Student: The target is a Rhizobiaceae lysozyme: MAINSASEQLIKSFEACKLTCYADAIGVPTIGWGTTKGLKKSDIGKKTITQSEADRLFSRDVAQFEKAVLGLVKVPLTPNQFGALVSFTYNCGSANLAASTLLKKVNAKDFAGAANEFARWNKAGGQVLAGLTRRRAAEATLFATP

The starting antibody Fv, with each chain numbered sequentially, is: VH: QVQLQESGPGLVKPSETLSLTCTVSGFSISYQEWHWVRQAPGKGLEWLGVIIGPNLAIYNTPFTSRLTISVDTSKNQFSLKLSSVTAADTAVYYCARFKDSVFDHWGQGTLVTVSS VL: EIVLTQSPDFQSVTPKEKVTITCRASQSVEKDLHWYQQKPDQSPKLLIKHASTLESGIPSRFSGSGSGTDFTLTINSLEAEDAATYYCQQVLGLPLTFGQGTKLEIK

Predicted starting complex, target first:
Amino acid sequence: MAINSASEQLIKSFEACKLTCYADAIGVPTIGWGTTKGLKKSDIGKKTITQSEADRLFSRDVAQFEKAVLGLVKVPLTPNQFGALVSFTYNCGSANLAASTLLKKVNAKDFAGAANEFARWNKAGGQVLAGLTRRRAAEATLFATP
Amino acid sequence: QVQLQESGPGLVKPSETLSLTCTVSGFSISYQEWHWVRQAPGKGLEWLGVIIGPNLAIYNTPFTSRLTISVDTSKNQFSLKLSSVTAADTAVYYCARFKDSVFDHWGQGTLVTVSS
Amino acid sequence: EIVLTQSPDFQSVTPKEKVTITCRASQSVEKDLHWYQQKPDQSPKLLIKHASTLESGIPSRFSGSGSGTDFTLTINSLEAEDAATYYCQQVLGLPLTFGQGTKLEIK
């Protein structure tokens, strides 16, 4: 199952696309829509890619999060529910989804309760971040949209 | 650089639909947050909602039943429709870009008067 | 909804004086509070972002402070062109909300 156009647009709206390799907030070499695989610290400031290559890397990277969501969710999902969970997993990681009350409520088919759980995931390094608040709200809205 | 320009009718009759378009120039509309904010004469600023992608809008609670925000990527425009208007909807309407947690660009604003 | 309450609503001030405007949030917004200036018939203009960071091109007489629920905008040595309405805005929660505004006029 692949994410729909609405889900791709949501993810890309919250991820910056950079065509020159840069260091993220903790020093990890990053390029494109957030790709870290296959990069070295020596690539920072030096390695460049095209927009087309960035979009190809995005599609490859998303596939791992699609697989993680499919492996963790035990109930049927709508395309919007699936994409919202992929966006969450893209940002927060599959380990966090696996341990979350969000996932527990999804697997119990408590979709209204699950939609309310996104808002809890609004921190980085112990601090509430406005960008995460908006992203979680967008993901919850997508999840609740038939 | 990035410029935003509101356009639409300045006079709307009560019970009809207020319709505005924001034309974005100097930057692609894709993958950005596009907001509508209004200001009634002599009053403060009121956030109406945001569109993040063609199918994803979030509205301020009082407007959820009357407000539609949409995007036309081919025209690099986003739009507002507010149905069933009353005199209380008379305001200057602003479109704005939200980036890095701030409104970094605003349109000039357009006054819409709701009157018979 | 996070309510922002500004004080004062209105102040008539003499040039060169120090002006202090406060904004109090109904719950913590951490440092996710911004200040805008609006002159008559103009769109809002960003002055201070993230409570205390001066926006590029804004005169150094403007400063902001605070975190959590209590915030202050300060204008050191007011200039005539600073006559305007000032708004605080929080961006931590949805809906995004603004304070009711503080209008400054020159005596």

Tutor: All the structures are computer models, and every effect on binding is predicted from them rather than measured.

Student: The first edit is heavy S101Y, at a serine that grazes target A130, G131 and R134. Suppose I claim this variant binds better than the start, our baseline. Do you agree?

Tutor: I disagree; it is predicted to bind far worse. No reliable bound arrangement emerges, perhaps because tyrosine's ring is too bulky here.

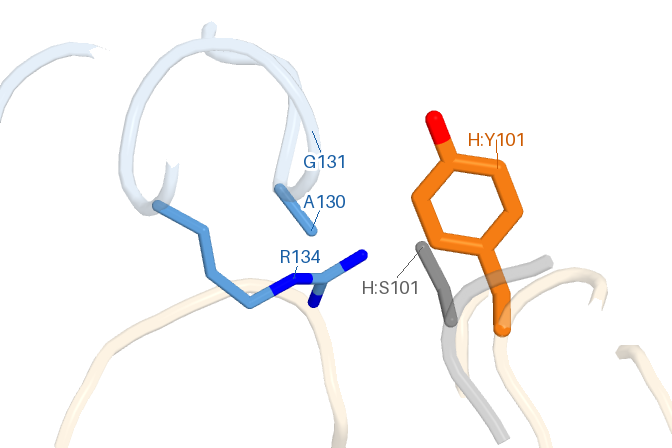
Heavy S101Y is shown near target A130, G131 and R134, with the old side chain gray, the new one orange and target residues blue. Here and below, any dashes link polar atoms that lie close in one sampled model; the description keeps to bonds found in a majority of the models.

Student: Light L92 rests against target V128, and its backbone hydrogen-bonds to target T133. Does light L92W help or hurt?

Tutor: It hurts predicted binding badly. The antibody cannot be placed with confidence. The larger indole may fail to fit while the backbone stays within reach of T133.

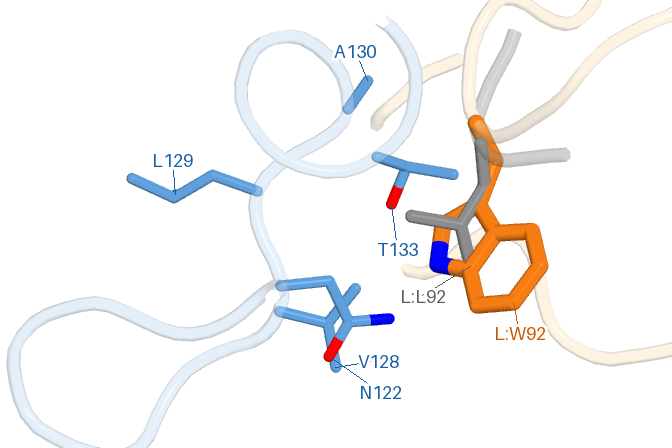
Light L92W is shown with target N122, V128, L129, A130 and T133.

Student: Heavy E33 lies against target R134 and forms a salt bridge with it, while light D32 contacts target A130. Are heavy E33W and light D32L together tolerated without loss of affinity?

Tutor: No, predicted affinity drops sharply, and the complex has no dependable structure. Removing the charge that pairs with R134 is a plausible cause, but the two edits cannot be separated here.

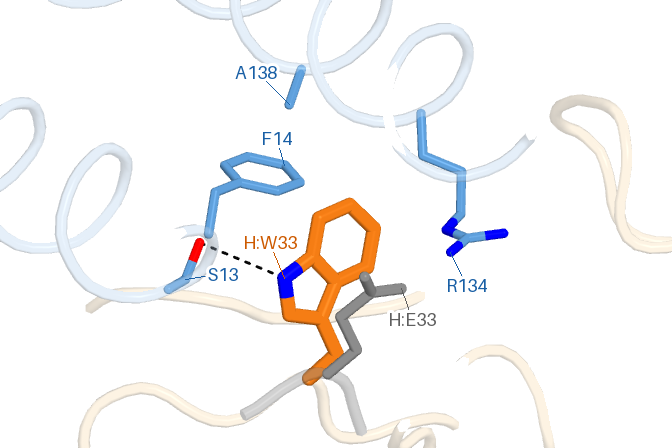
Heavy E33W is shown with target S13, F14, R134 and A138.

Student: Does light D32N alone, at that contact with target A130, give stronger binding than the baseline?

Tutor: No, modelled binding weakens. Asparagine still sits against A130, so the contacts don't explain the loss. The two side chains are similar in size, which suggests the negative charge matters.

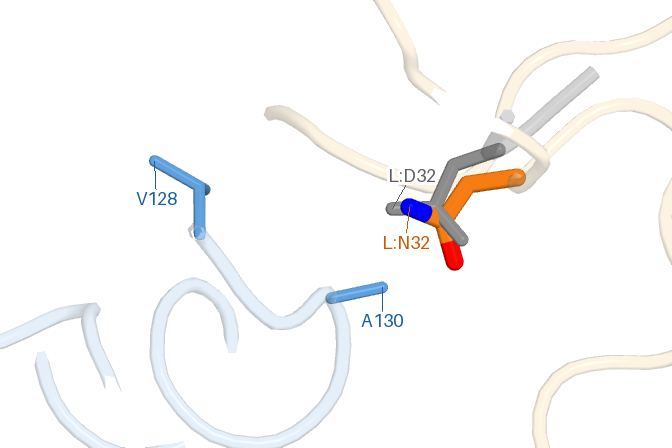
Light D32N is shown beside target V128 and A130.

Student: Heavy L56 nestles among target L10, A138, T141 and L142. If we make heavy L56V, do we lose affinity?

Tutor: No, we gain a great deal of predicted affinity, and this variant becomes the baseline. Valine keeps the same partners. Elsewhere, heavy N55 now meets target A6, while light E30 loses its packing against target V128. A shorter side chain probably fits this largely hydrophobic, helical patch more comfortably.

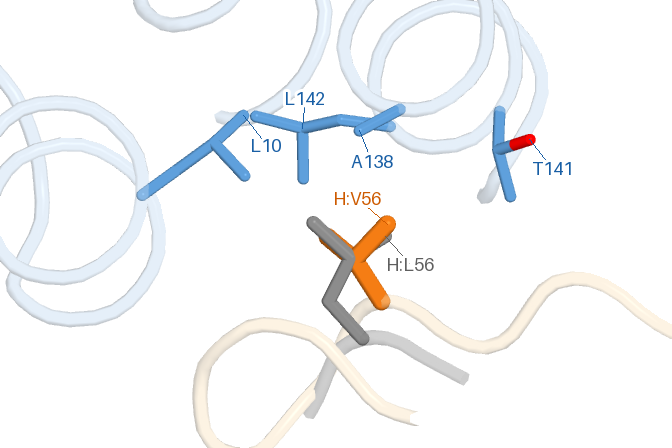
Heavy L56V is shown among target L10, A138, T141 and L142.

Student: Heavy P54 leans on target Q9, and heavy S101 only brushes target A130 and R134. How do heavy P54H and S101D together alter recognition of the target?

Tutor: Recognition is predicted to improve, so both edits join the baseline. Histidine keeps the Q9 contact and adds a hydrogen bond to it, aspartate forms a salt bridge with R134, and the heavy G53 backbone gains a hydrogen bond to target S13. These polar pairings likely help, though neither edit can be credited alone.

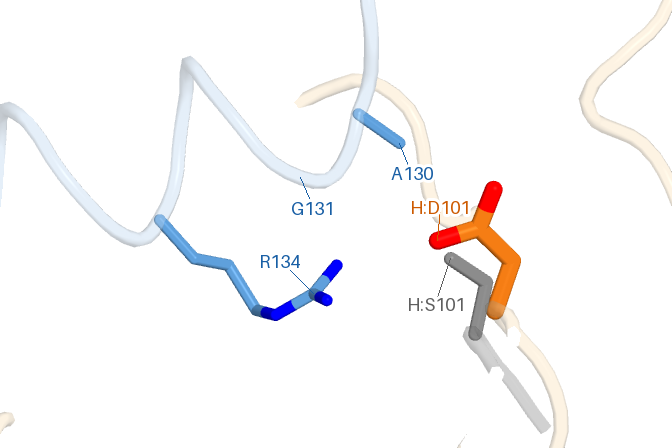
Heavy S101D is shown with target A130, G131 and R134.

Student: Heavy Q32 hardly reaches target S13. My claim is that heavy Q32S makes a better binder than the baseline. Agree or disagree?

Tutor: Disagree; computed binding is far worse. Serine makes similarly faint contact with S13, but neighbouring heavy Y31 loses its packing against target Q9. The glutamine may help shape CDR-H1 so that the tyrosine sits well.

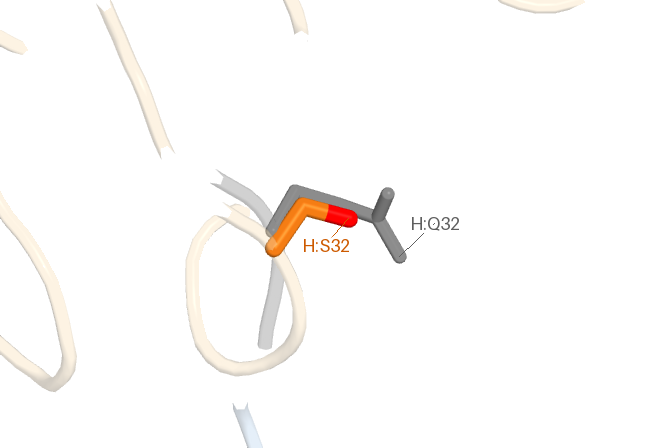
Heavy Q32S is shown, with no target residue near enough to draw.

Student: Heavy V56 sits against target L10, A138, T141 and L142. Does heavy V56W help or hurt?

Tutor: It hurts severely in the prediction, which yields no trustworthy binding geometry. With valine ahead of leucine and tryptophan faring so poorly, space here appears limited.

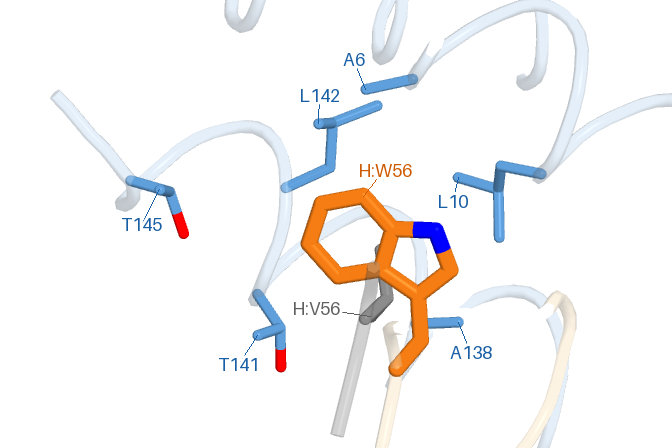
Heavy V56W is shown with target A6, L10, A138, T141, L142 and T145.

Student: Heavy Y31 lies across target Q9, K12 and W33, and heavy G53 has that backbone hydrogen bond to target S13. Are heavy Y31A and G53F tolerated together without losing affinity?

Tutor: No, a large loss is predicted, and the antibody's placement becomes uncertain. Alanine removes a broad packing surface, while phenylalanine may crowd a loop that needs glycine's smallness or flexibility. Either or both could be responsible.

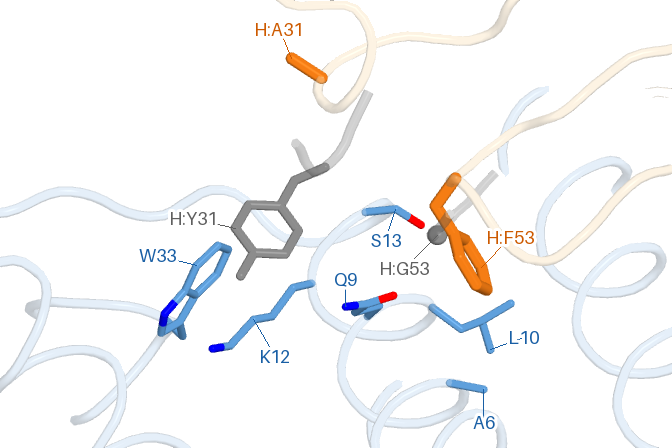
Heavy Y31A and G53F are shown with target A6, Q9, L10, K12, S13 and W33.

Student: Heavy F98, in CDR-H3, presses against target R134. Does heavy F98M bring stronger binding than the baseline?

Tutor: Yes, stronger binding is predicted, and the edit is carried forward. Methionine retains the R134 contact, and heavy D101 now settles against target A130, although heavy N55 leaves target A6. A flexible nonpolar chain may fit around the arginine better than a rigid ring.

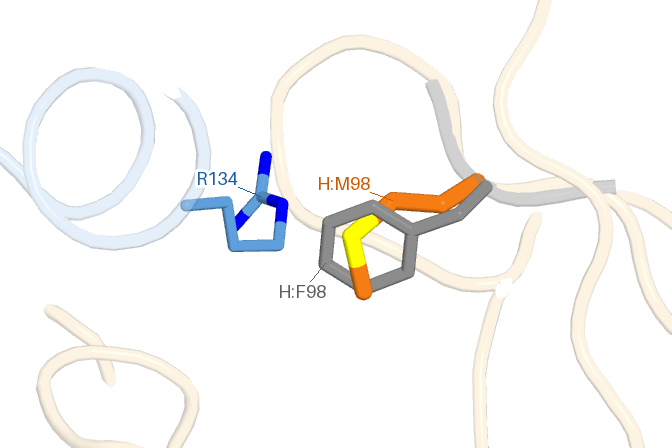
Heavy F98M is shown beside target R134.

Student: If we make heavy Y31G, removing the ring that touches target Q9, K12 and W33, do we lose affinity?

Tutor: Yes, expected affinity falls. Glycine merely skims target S13, and the hydrogen bonds from heavy G53 to target S13 and heavy H54 to target Q9 disappear. The tyrosine seems to steady CDR-H2's contacts as well as making its own.

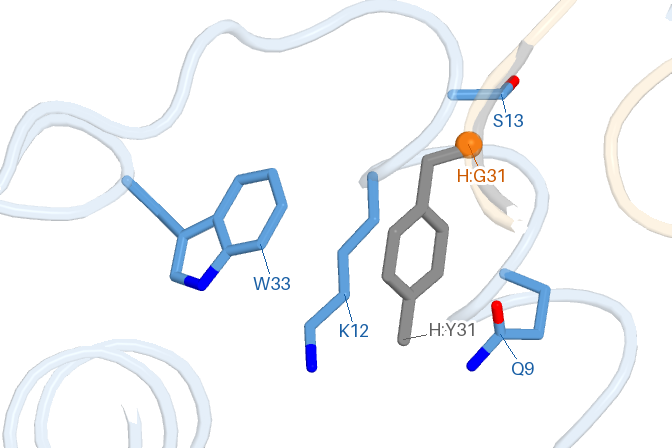
Heavy Y31G is shown with target Q9, K12, S13 and W33.

Student: Heavy A57 makes only glancing contact with target T141. How does heavy A57R alter recognition?

Tutor: Modelled recognition worsens. Arginine also scarcely engages T141. Heavy N55 regains target A6, but light L94 loses its packing against target T133. The long, charged side chain may shift how the antibody sits, though its own contacts offer no clear explanation.

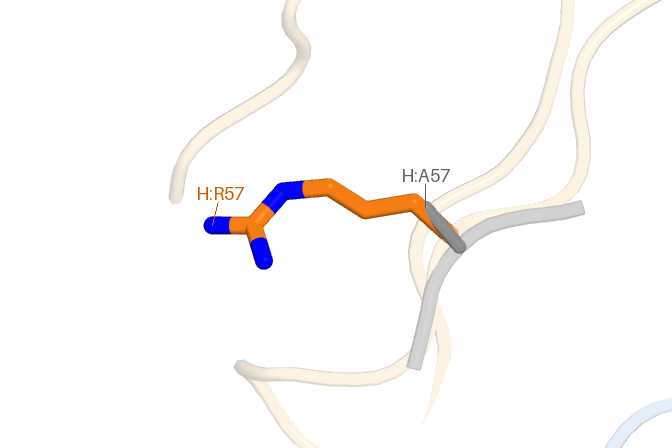
Heavy A57R is shown without target residues, as none is close enough to draw.

Student: Take heavy Y31A alone, again replacing the tyrosine against target Q9, K12 and W33. I claim it binds better than the baseline. Do you agree?

Tutor: I disagree; it is predicted to bind worse. Alanine has no consistent target contact, and the same hydrogen bonds vanish as with glycine. Heavy D101 also slips off target A130, while heavy N55 picks up target A6. Both small replacements suggest the ring's bulk is useful. The loss is milder than when heavy G53F accompanies it, hinting that G53F does its own harm, although the baselines differ.

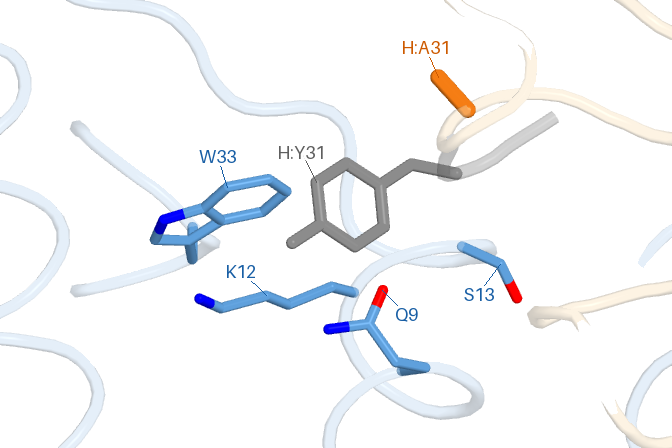
Heavy Y31A is shown with target Q9, K12, S13 and W33.

Student: Heavy M98 lies alongside target R134. Does heavy M98Q produce stronger binding than the baseline?

Tutor: No, computed binding weakens. Glutamine still contacts R134, but heavy D101 loses its packing with target A130, even as heavy N55 reaches target A6. Glutamine is about as long and flexible as methionine, so its polarity is the likely drawback.

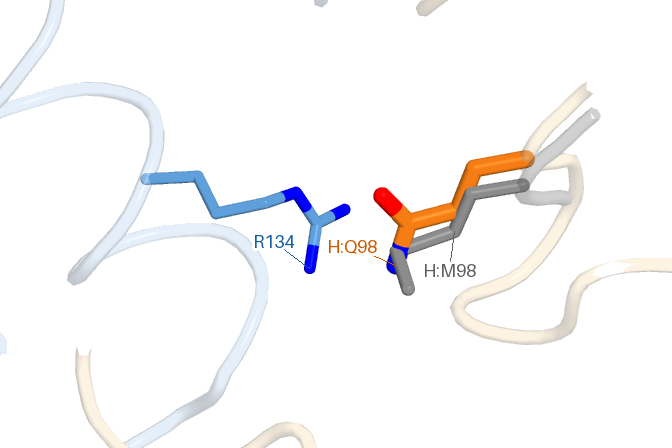
Heavy M98Q is shown beside target R134.

Student: Which variant ranks highest overall?

Tutor: The one carrying heavy P54H, L56V, F98M and S101D, with the light chain unchanged. It has a confidently modelled interface and is predicted to bind far better than the start: VH: QVQLQESGPGLVKPSETLSLTCTVSGFSISYQEWHWVRQAPGKGLEWLGVIIGHNVAIYNTPFTSRLTISVDTSKNQFSLKLSSVTAADTAVYYCARMKDDVFDHWGQGTLVTVSS VL: EIVLTQSPDFQSVTPKEKVTITCRASQSVEKDLHWYQQKPDQSPKLLIKHASTLESGIPSRFSGSGSGTDFTLTINSLEAEDAATYYCQQVLGLPLTFGQGTKLEIK

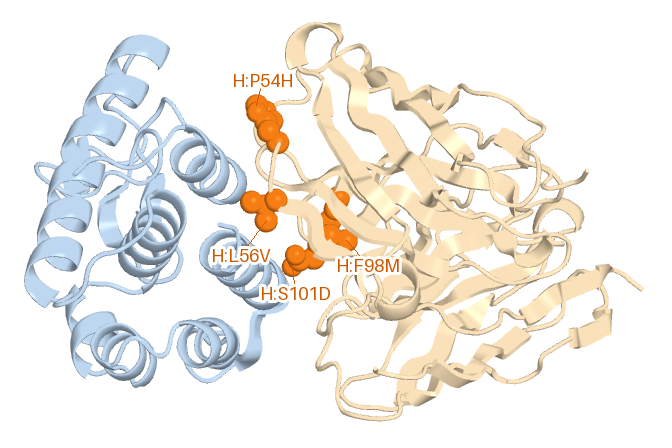
The whole final complex is shown with the target pale blue, the binder pale orange and side chains that differ from the start as orange spheres.

Student: So what does this target want from a binder?

Tutor: The predictions favor surrounding target R134 with acidic side chains at heavy 33 and 101, plus a flexible nonpolar one at heavy 98. They favor compact valine at heavy 56, against target L10, A138, T141 and L142. Around target Q9 and S13, the preferred arrangement has heavy Y31 for broad packing, heavy Q32 apparently supporting it, and hydrogen bonds from heavy H54 and the heavy G53 backbone. Along target V128, A130 and T133, they favor keeping acidic light D32 and aliphatic light L92.

They argue against large aromatics at heavy 56, heavy 101 and light 92, and less certainly at heavy 33 and 53, which change only in paired edits. They also discourage shrinking heavy Y31 or Q32, placing arginine at heavy 57, and putting an amide at heavy 98 or light 32.